# Substitutions in a nanobody against 8-oxo-dGTP diphosphatase

The target is 8-oxo-dGTP diphosphatase from Gammaproteobacteria.

Target sequence: MISVVAAIALRDGQVMVARRAIGQRQAGLWEFPGGKVEAGESDAQALARELHEELNVAAIIGEEFARTQYDYADGSIELIGLFTELPDLEYVLSVHDQIDWLPIGHLAMVELAPADVALAQQLMQRFA

Starting nanobody, numbered sequentially like the target: QVQLVESGGGLVQAGGSLRLSCAASGSFLTNRPMGWYRQAPGKQRELVAAISYGGSTVYADSVKGRFTLSRDNAKNTVYLQMNSLKPEDTAVYYCNVESLNDYWGQGTQVTVSS

The two are predicted to dock like this:
Amino acid sequence: MISVVAAIALRDGQVMVARRAIGQRQAGLWEFPGGKVEAGESDAQALARELHEELNVAAIIGEEFARTQYDYADGSIELIGLFTELPDLEYVLSVHDQIDWLPIGHLAMVELAPADVALAQQLMQRFA
Amino acid sequence: QVQLVESGGGLVQAGGSLRLSCAASGSFLTNRPMGWYRQAPGKQRELVAAISYGGSTVYADSVKGRFTLSRDNAKNTVYLQMNSLKPEDTAVYYCNVESLNDYWGQGTQVTVSS
Repeated sequence: MISVVAAIALRDGQVMVARRAIGQRQAGLWEFPGGKVEAGESDAQALARELHEELNVAAIIGEEFARTQYDYADGSIELIGLFTELPDLEYVLSVHDQIDWLPIGHLAMVELAPADVALAQQLMQRFA
Repeated sequence: QVQLVESGGGLVQAGGSLRLSCAASGSFLTNRPMGWYRQAPGKQRELVAAISYGGSTVYADSVKGRFTLSRDNAKNTVYLQMNSLKPEDTAVYYCNVESLNDYWGQGTQVTVSS
């Protein structure tokens, strides 16, 4: 099972989502930014690294919000949502083509990557 | 194991049309993104179009307005309608299914003569 961390950045009742750019896997789908946990990393270290790589930001990584499992036919992932504080600035995108801050209840209105759906449902249940 | 069966390639004059299809079978990957990549001689493989299970599509800028990707989820099949074909569309077209790993078809040749 592969561990994947994802940023849960909340601001004024909104959550950040990012749309994957053309040329990337799952192009055009929205996700909570993040990536695979590499050997020797904590979850927080992995998420900080991924946000620096993908958005060129130094984020403050907080406590775990939730863990969800998504099963592919050829393996499984565990998606680990960590509360994240992002600076209020314009991000430099690399693997995404758009950032949006959505009211949490509007997460059902965008097509999320399938692995992110359960995490979004938990956010809506808790905060919307 | 996923099997990808591609069809619909061929030789066509510029301005013509072709419809490619790709059926995925052999596993339960019915809810996965599918799409088409292409590779011309001496060039890197590039994404042409992709479609999610929910119907979200992306297109390379070079094909927008000319190519349309659709899917039949019951048949786990995607269709690429290619209109207004140009010689620069000449390439081997590969079907792709995105799971945890990527799965690829054998490719089908599309040749557009001037």

All structures here are computed, so every effect on binding is a prediction rather than a measurement.

## P33Y and N101Y

With the starting nanobody as the template, what do P33Y in CDR1 and N101Y in CDR3 do? Predicted binding is greatly reduced. Binder P33 only grazes target Q26, whereas binder N101 hydrogen-bonds to target D74 through both backbone and side chain. Tyrosine may fit poorly in place of that compact amide, but the mutant has no reliable pose and the two effects cannot be separated.

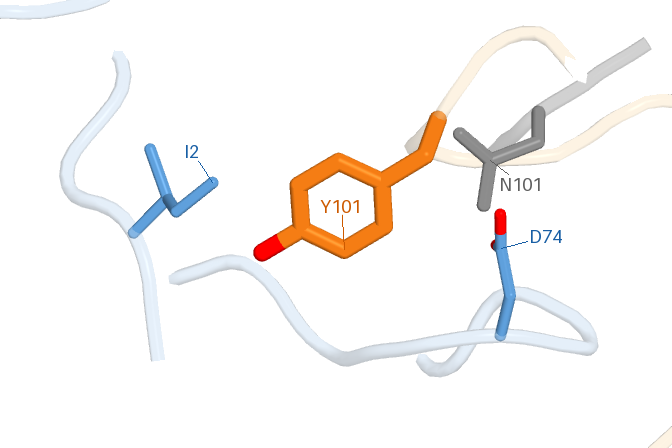
Binder N101Y near target I2 and D74, with the old side chain gray, the new one orange and target residues blue. Each close-up shows one of several predicted models, with close polar atoms joined by dashes; a bond that most other predictions lack is treated as absent in the text.

## V58I

How much does the extra carbon of V58I in CDR2 matter? It is expected to hurt badly. Binder V58 rests against target A27, and with isoleucine the nanobody cannot be placed with confidence. That contact alone does not explain so large an effect, and the template keeps valine.

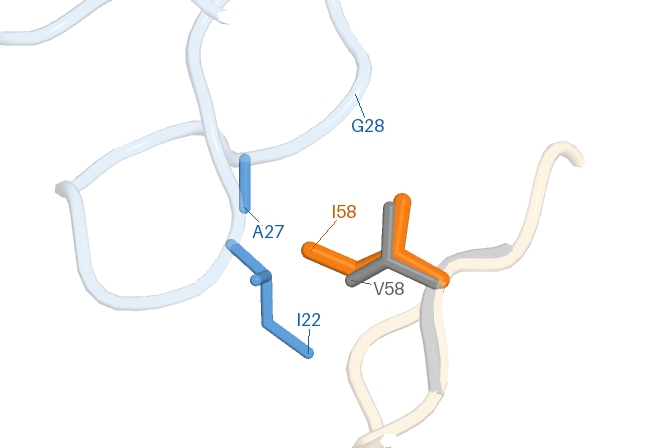
Binder V58I laid onto the template's pose, with target I22, A27 and G28.

## S99L

What happens when S99L makes CDR3 more hydrophobic? The calculation strongly disfavors it. Binder S99 hydrogen-bonds to target R25 through its backbone and to target D74 through its hydroxyl. Leucine lacks the hydroxyl, which may matter in this template, though no dependable model of the mutant is available to show it.

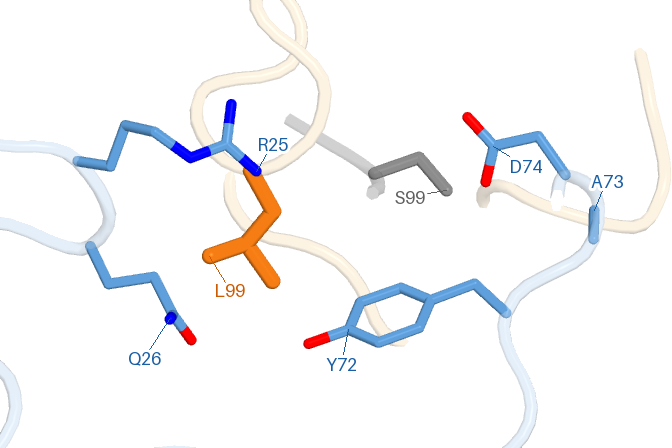
Binder S99L on the template's pose, among target R25, Q26, Y72, A73 and D74.

## P33Y, V58I and S99L

What if P33Y, V58I and S99L are made together? The combination is predicted to be beneficial and becomes the template. Where proline hardly reached, binder Y33 lies against target Q26 and L29 and hydrogen-bonds to the backbone of target A27. Binder I58 touches target I22 as well as A27. Binder L99 keeps the backbone bond to target R25 and trades serine's hydroxyl bond for packing against target Y72 and D74.

The neighbors adjust too. Binder Y53 gains a hydrogen bond to target Q26 and settles against target L29 and P114, while binder R32 leaves target Y70 and Y72, and binder S52 stops touching target L29. Since V58I and S99L are each disfavored alone, the substitutions seem to depend on one another, perhaps through a shared shift in the fit.

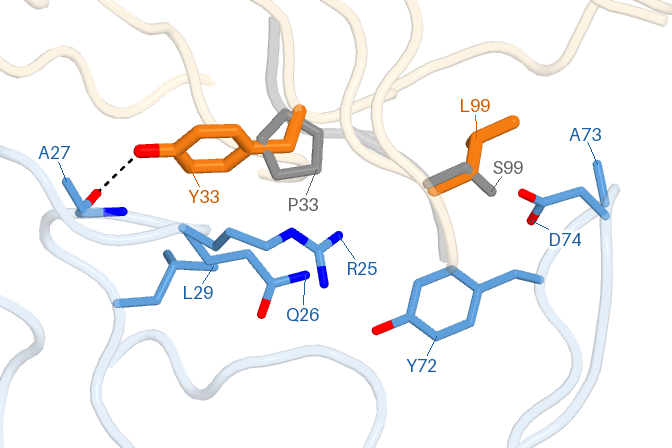
Binder S99L and P33Y with target R25, Q26, A27, L29, Y72, A73 and D74.

## S56F and Y103M

How does the template respond to S56F in CDR2 with Y103M in CDR3? Predicted binding is sharply reduced, and no clear pose emerges. Binder S56 hydrogen-bonds to target E111, while binder Y103 both bonds to and leans on target D74. Each substitution replaces a hydroxyl donor beside a carboxylate with a nonpolar group, so either could be responsible.

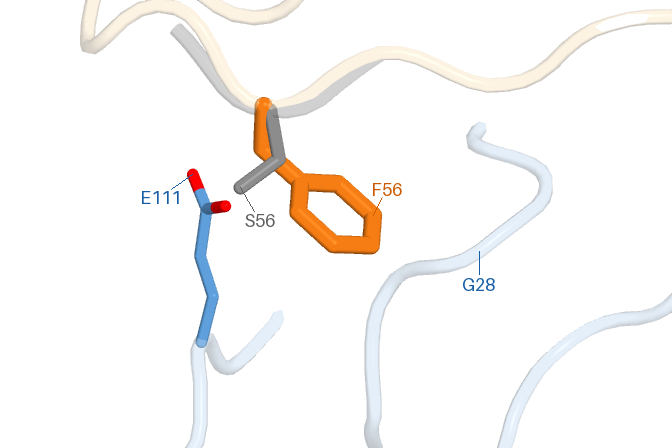
Binder S56F on the template's pose, near target G28 and E111.

## L99Y and D102Q

What follows from L99Y and D102Q, both in CDR3? This mutant is predicted to be highly deleterious, and its placement is uncertain. Neutral glutamine cannot preserve the salt bridge from binder D102 to target R25. Tyrosine may also be too bulky where binder L99 meets target Y72 and D74, but neither substitution is tested alone.

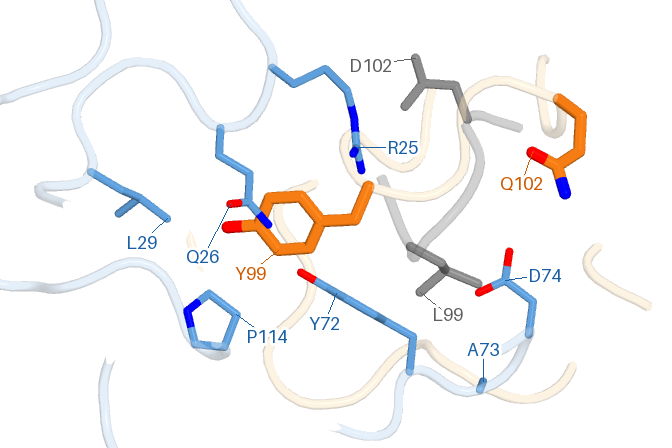
Binder L99Y and D102Q on the template's pose, with target R25, Q26, L29, Y72, A73, D74 and P114.

## S56H and N101Y

How do the polar rings of S56H and N101Y fare? They are heavily disfavored by the calculation, which finds no convincing complex. In the template, binder S56 bonds to target E111 and binder N101 to target D74. Histidine and tyrosine can also donate hydrogen bonds, so size or geometry may be the difficulty.

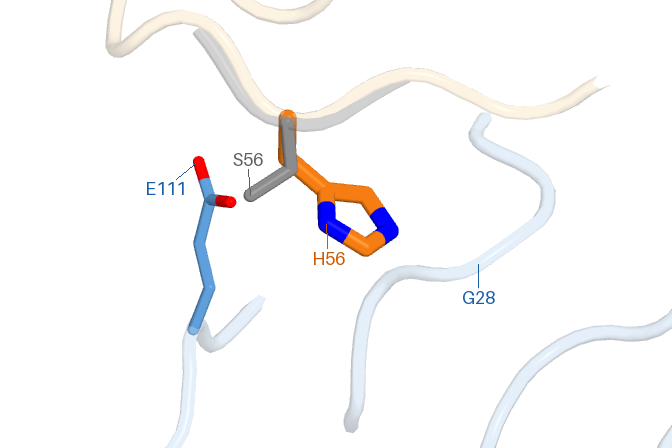
Binder S56H on the template's pose, beside target G28 and E111.

## S56L

And what does S56L do by itself? It is expected to hurt severely. Leucine cannot make serine's hydrogen bond to target E111, and the mutant has no trustworthy pose. Every larger residue tried at binder position 56 belongs to a disfavored mutant, which could reflect crowding or the disrupted bond.

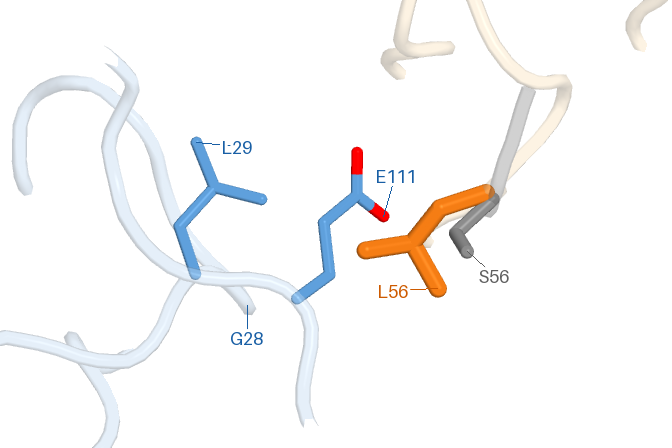
Binder S56L on the template's pose, with target G28, L29 and E111.

## Y33P and L99V

What if Y33P restores the original proline while L99V shortens a CDR3 side chain? Predicted binding is much reduced, with no settled pose. Proline cannot supply the ring that covers target Q26 and L29 or the hydroxyl that bonds to target A27. Valine may also fall short of target Y72 and D74, so lost packing is plausible at either site.

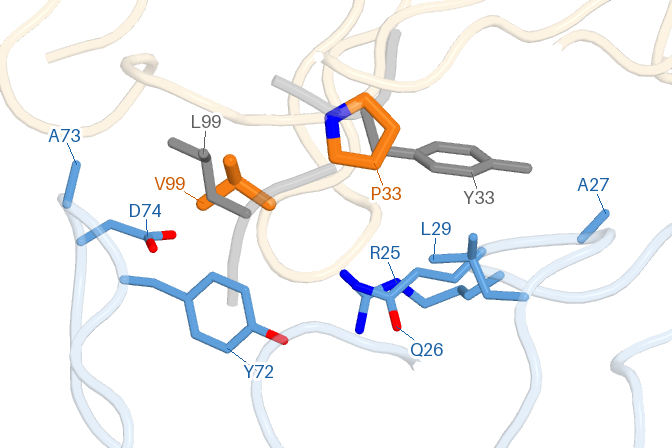
Binder Y33P and L99V on the template's pose, with target R25, Q26, A27, L29, Y72, A73 and D74.

## L29R, Y33H and I58L

Where do L29R, Y33H and I58L lead? The calculation strongly disfavors the trio and leaves its pose unresolved. The binder's own L29, in CDR1, has no lasting target contact. Histidine may be too short to reproduce the bond from binder Y33 to target A27, and leucine changes the branching that meets target I22 and A27. Any of the three could contribute.

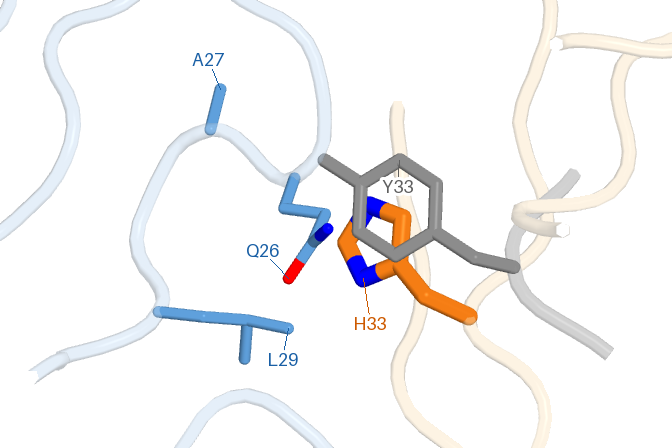
Binder Y33H with target Q26, A27 and L29.

## G54R

What comes of giving a CDR2 glycine a long, charged side chain with G54R? Predicted binding is improved, and this mutant becomes the template. Binder R54 retains the backbone hydrogen bond to target E111 and now also packs against that residue. A positive charge plausibly suits the glutamate, although no salt bridge is modeled.

Meanwhile binder S56 loses its bond to target E111. That bond appears dispensable here, making crowding the likelier explanation for the results at position 56.

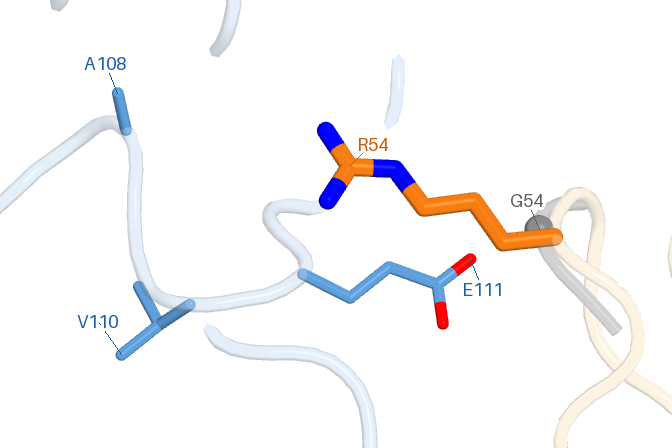
Binder G54R with target A108, V110 and E111.

## L99P

How does CDR3 take the constrained backbone of L99P? The substitution is predicted to be severely deleterious and yields no reliable complex. Binder L99 bonds through its backbone to target R25 and rests on target Y72 and D74. Proline removes the amide hydrogen and restricts the loop's shape, so it may disturb both interactions.

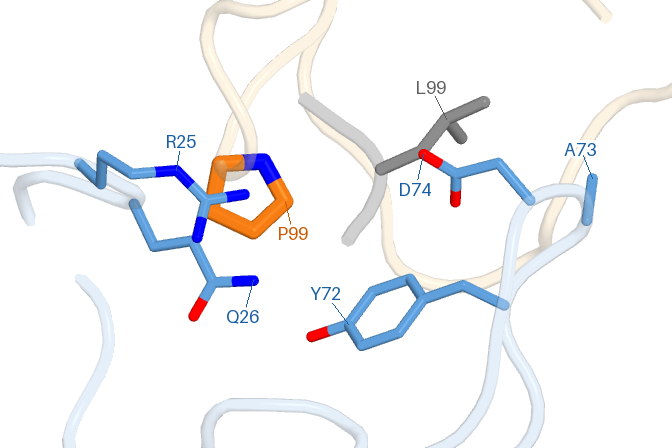
Binder L99P on the template's pose, among target R25, Q26, Y72, A73 and D74.

## F28S, Y33M and Y53H

What is the effect of replacing aromatic residues with F28S, Y33M and Y53H? Predicted binding is drastically reduced, and the pose is uncertain. Binder F28 has no persistent target contact, but binder Y33 and Y53 together cover target Q26, A27, L29 and P114, and each makes a hydrogen bond. The replacements may not match tyrosine's pairing of a broad ring with a distant hydroxyl, though their separate effects are unknown.

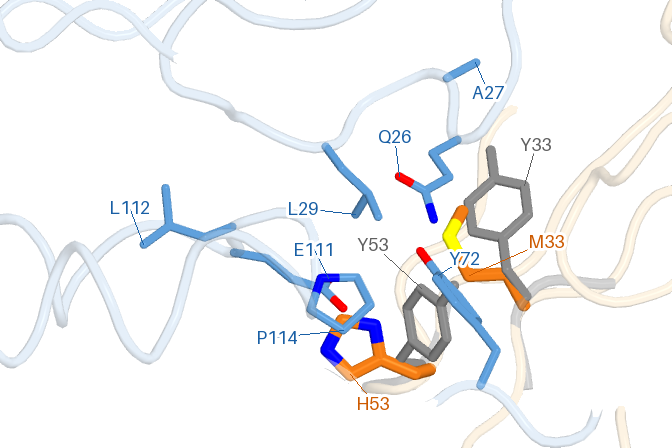
Binder Y53H and Y33M on the template's pose, with target Q26, A27, L29, Y72, E111, L112 and P114.

## F28I and R32E

What about F28I together with the charge reversal R32E, both in CDR1? The pair is expected to help and is carried into the template. Neither binder position holds a steady contact with the target before or after, so the contacts do not explain the gain, and neither substitution can take sole credit.

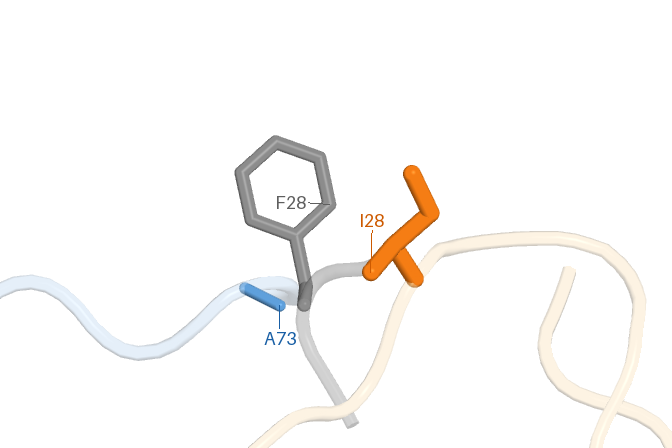
Binder F28I with target A73.

## S52R and Y103F

What results when S52R adds a charge and Y103F removes a hydroxyl? Predicted binding is reduced, so the template stands. Binder R52 replaces serine's hydrogen bond to target E111 with a salt bridge and touches target L29, while binder S56 regains its bond to target E111. Binder F103 still leans on target D74 but cannot hydrogen-bond to it. That loss, or the cost of accommodating arginine, may outweigh the new contacts.

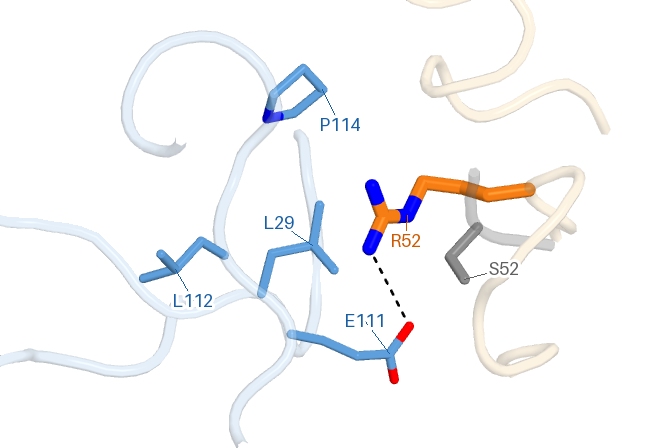
Binder S52R with target L29, E111, L112 and P114.

## The design with F28I, R32E, P33Y, G54R, V58I and S99L

The best design carries these six substitutions. Its modeled interface is confident, and its predicted binding is greatly improved over the start.

Final sequence: QVQLVESGGGLVQAGGSLRLSCAASGSILTNEYMGWYRQAPGKQRELVAAISYRGSTIYADSVKGRFTLSRDNAKNTVYLQMNSLKPEDTAVYYCNVELLNDYWGQGTQVTVSS

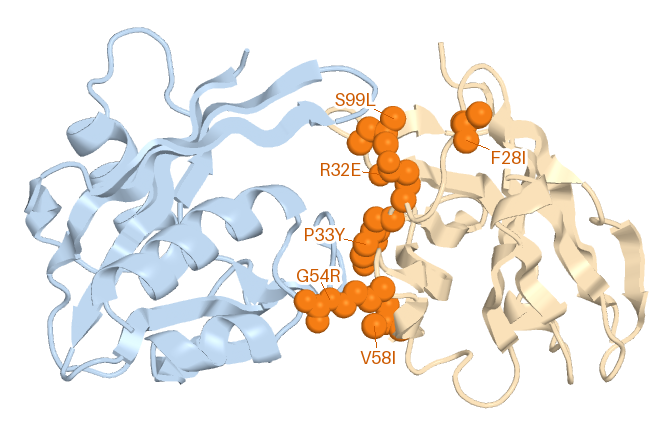
The whole final complex, with the target pale blue, the binder pale orange and side chains that differ from the start as orange spheres.

So what does this target want from a binder? The predictions favor a CDR3 that complements target R25 and D74, with acidic binder E98 and D102 at the arginine and the donors N101 and Y103 at the aspartate. Leucines at binder positions 99 and 100 add packing around target Y72.

They also favor tyrosines at binder positions 33 and 53 over target Q26 and L29, and binder I58 against target A27, although I58 and L99 are favored only together and alongside Y33. Around target E111, the preferred binder residues are arginine at 54 and small serines at 52 and 56.

The calculations argue against bulk at binder position 56 and proline at 99. Less certainly, because those substitutions come in groups, they discourage replacing the interface tyrosines or the polar partners of target R25 and D74.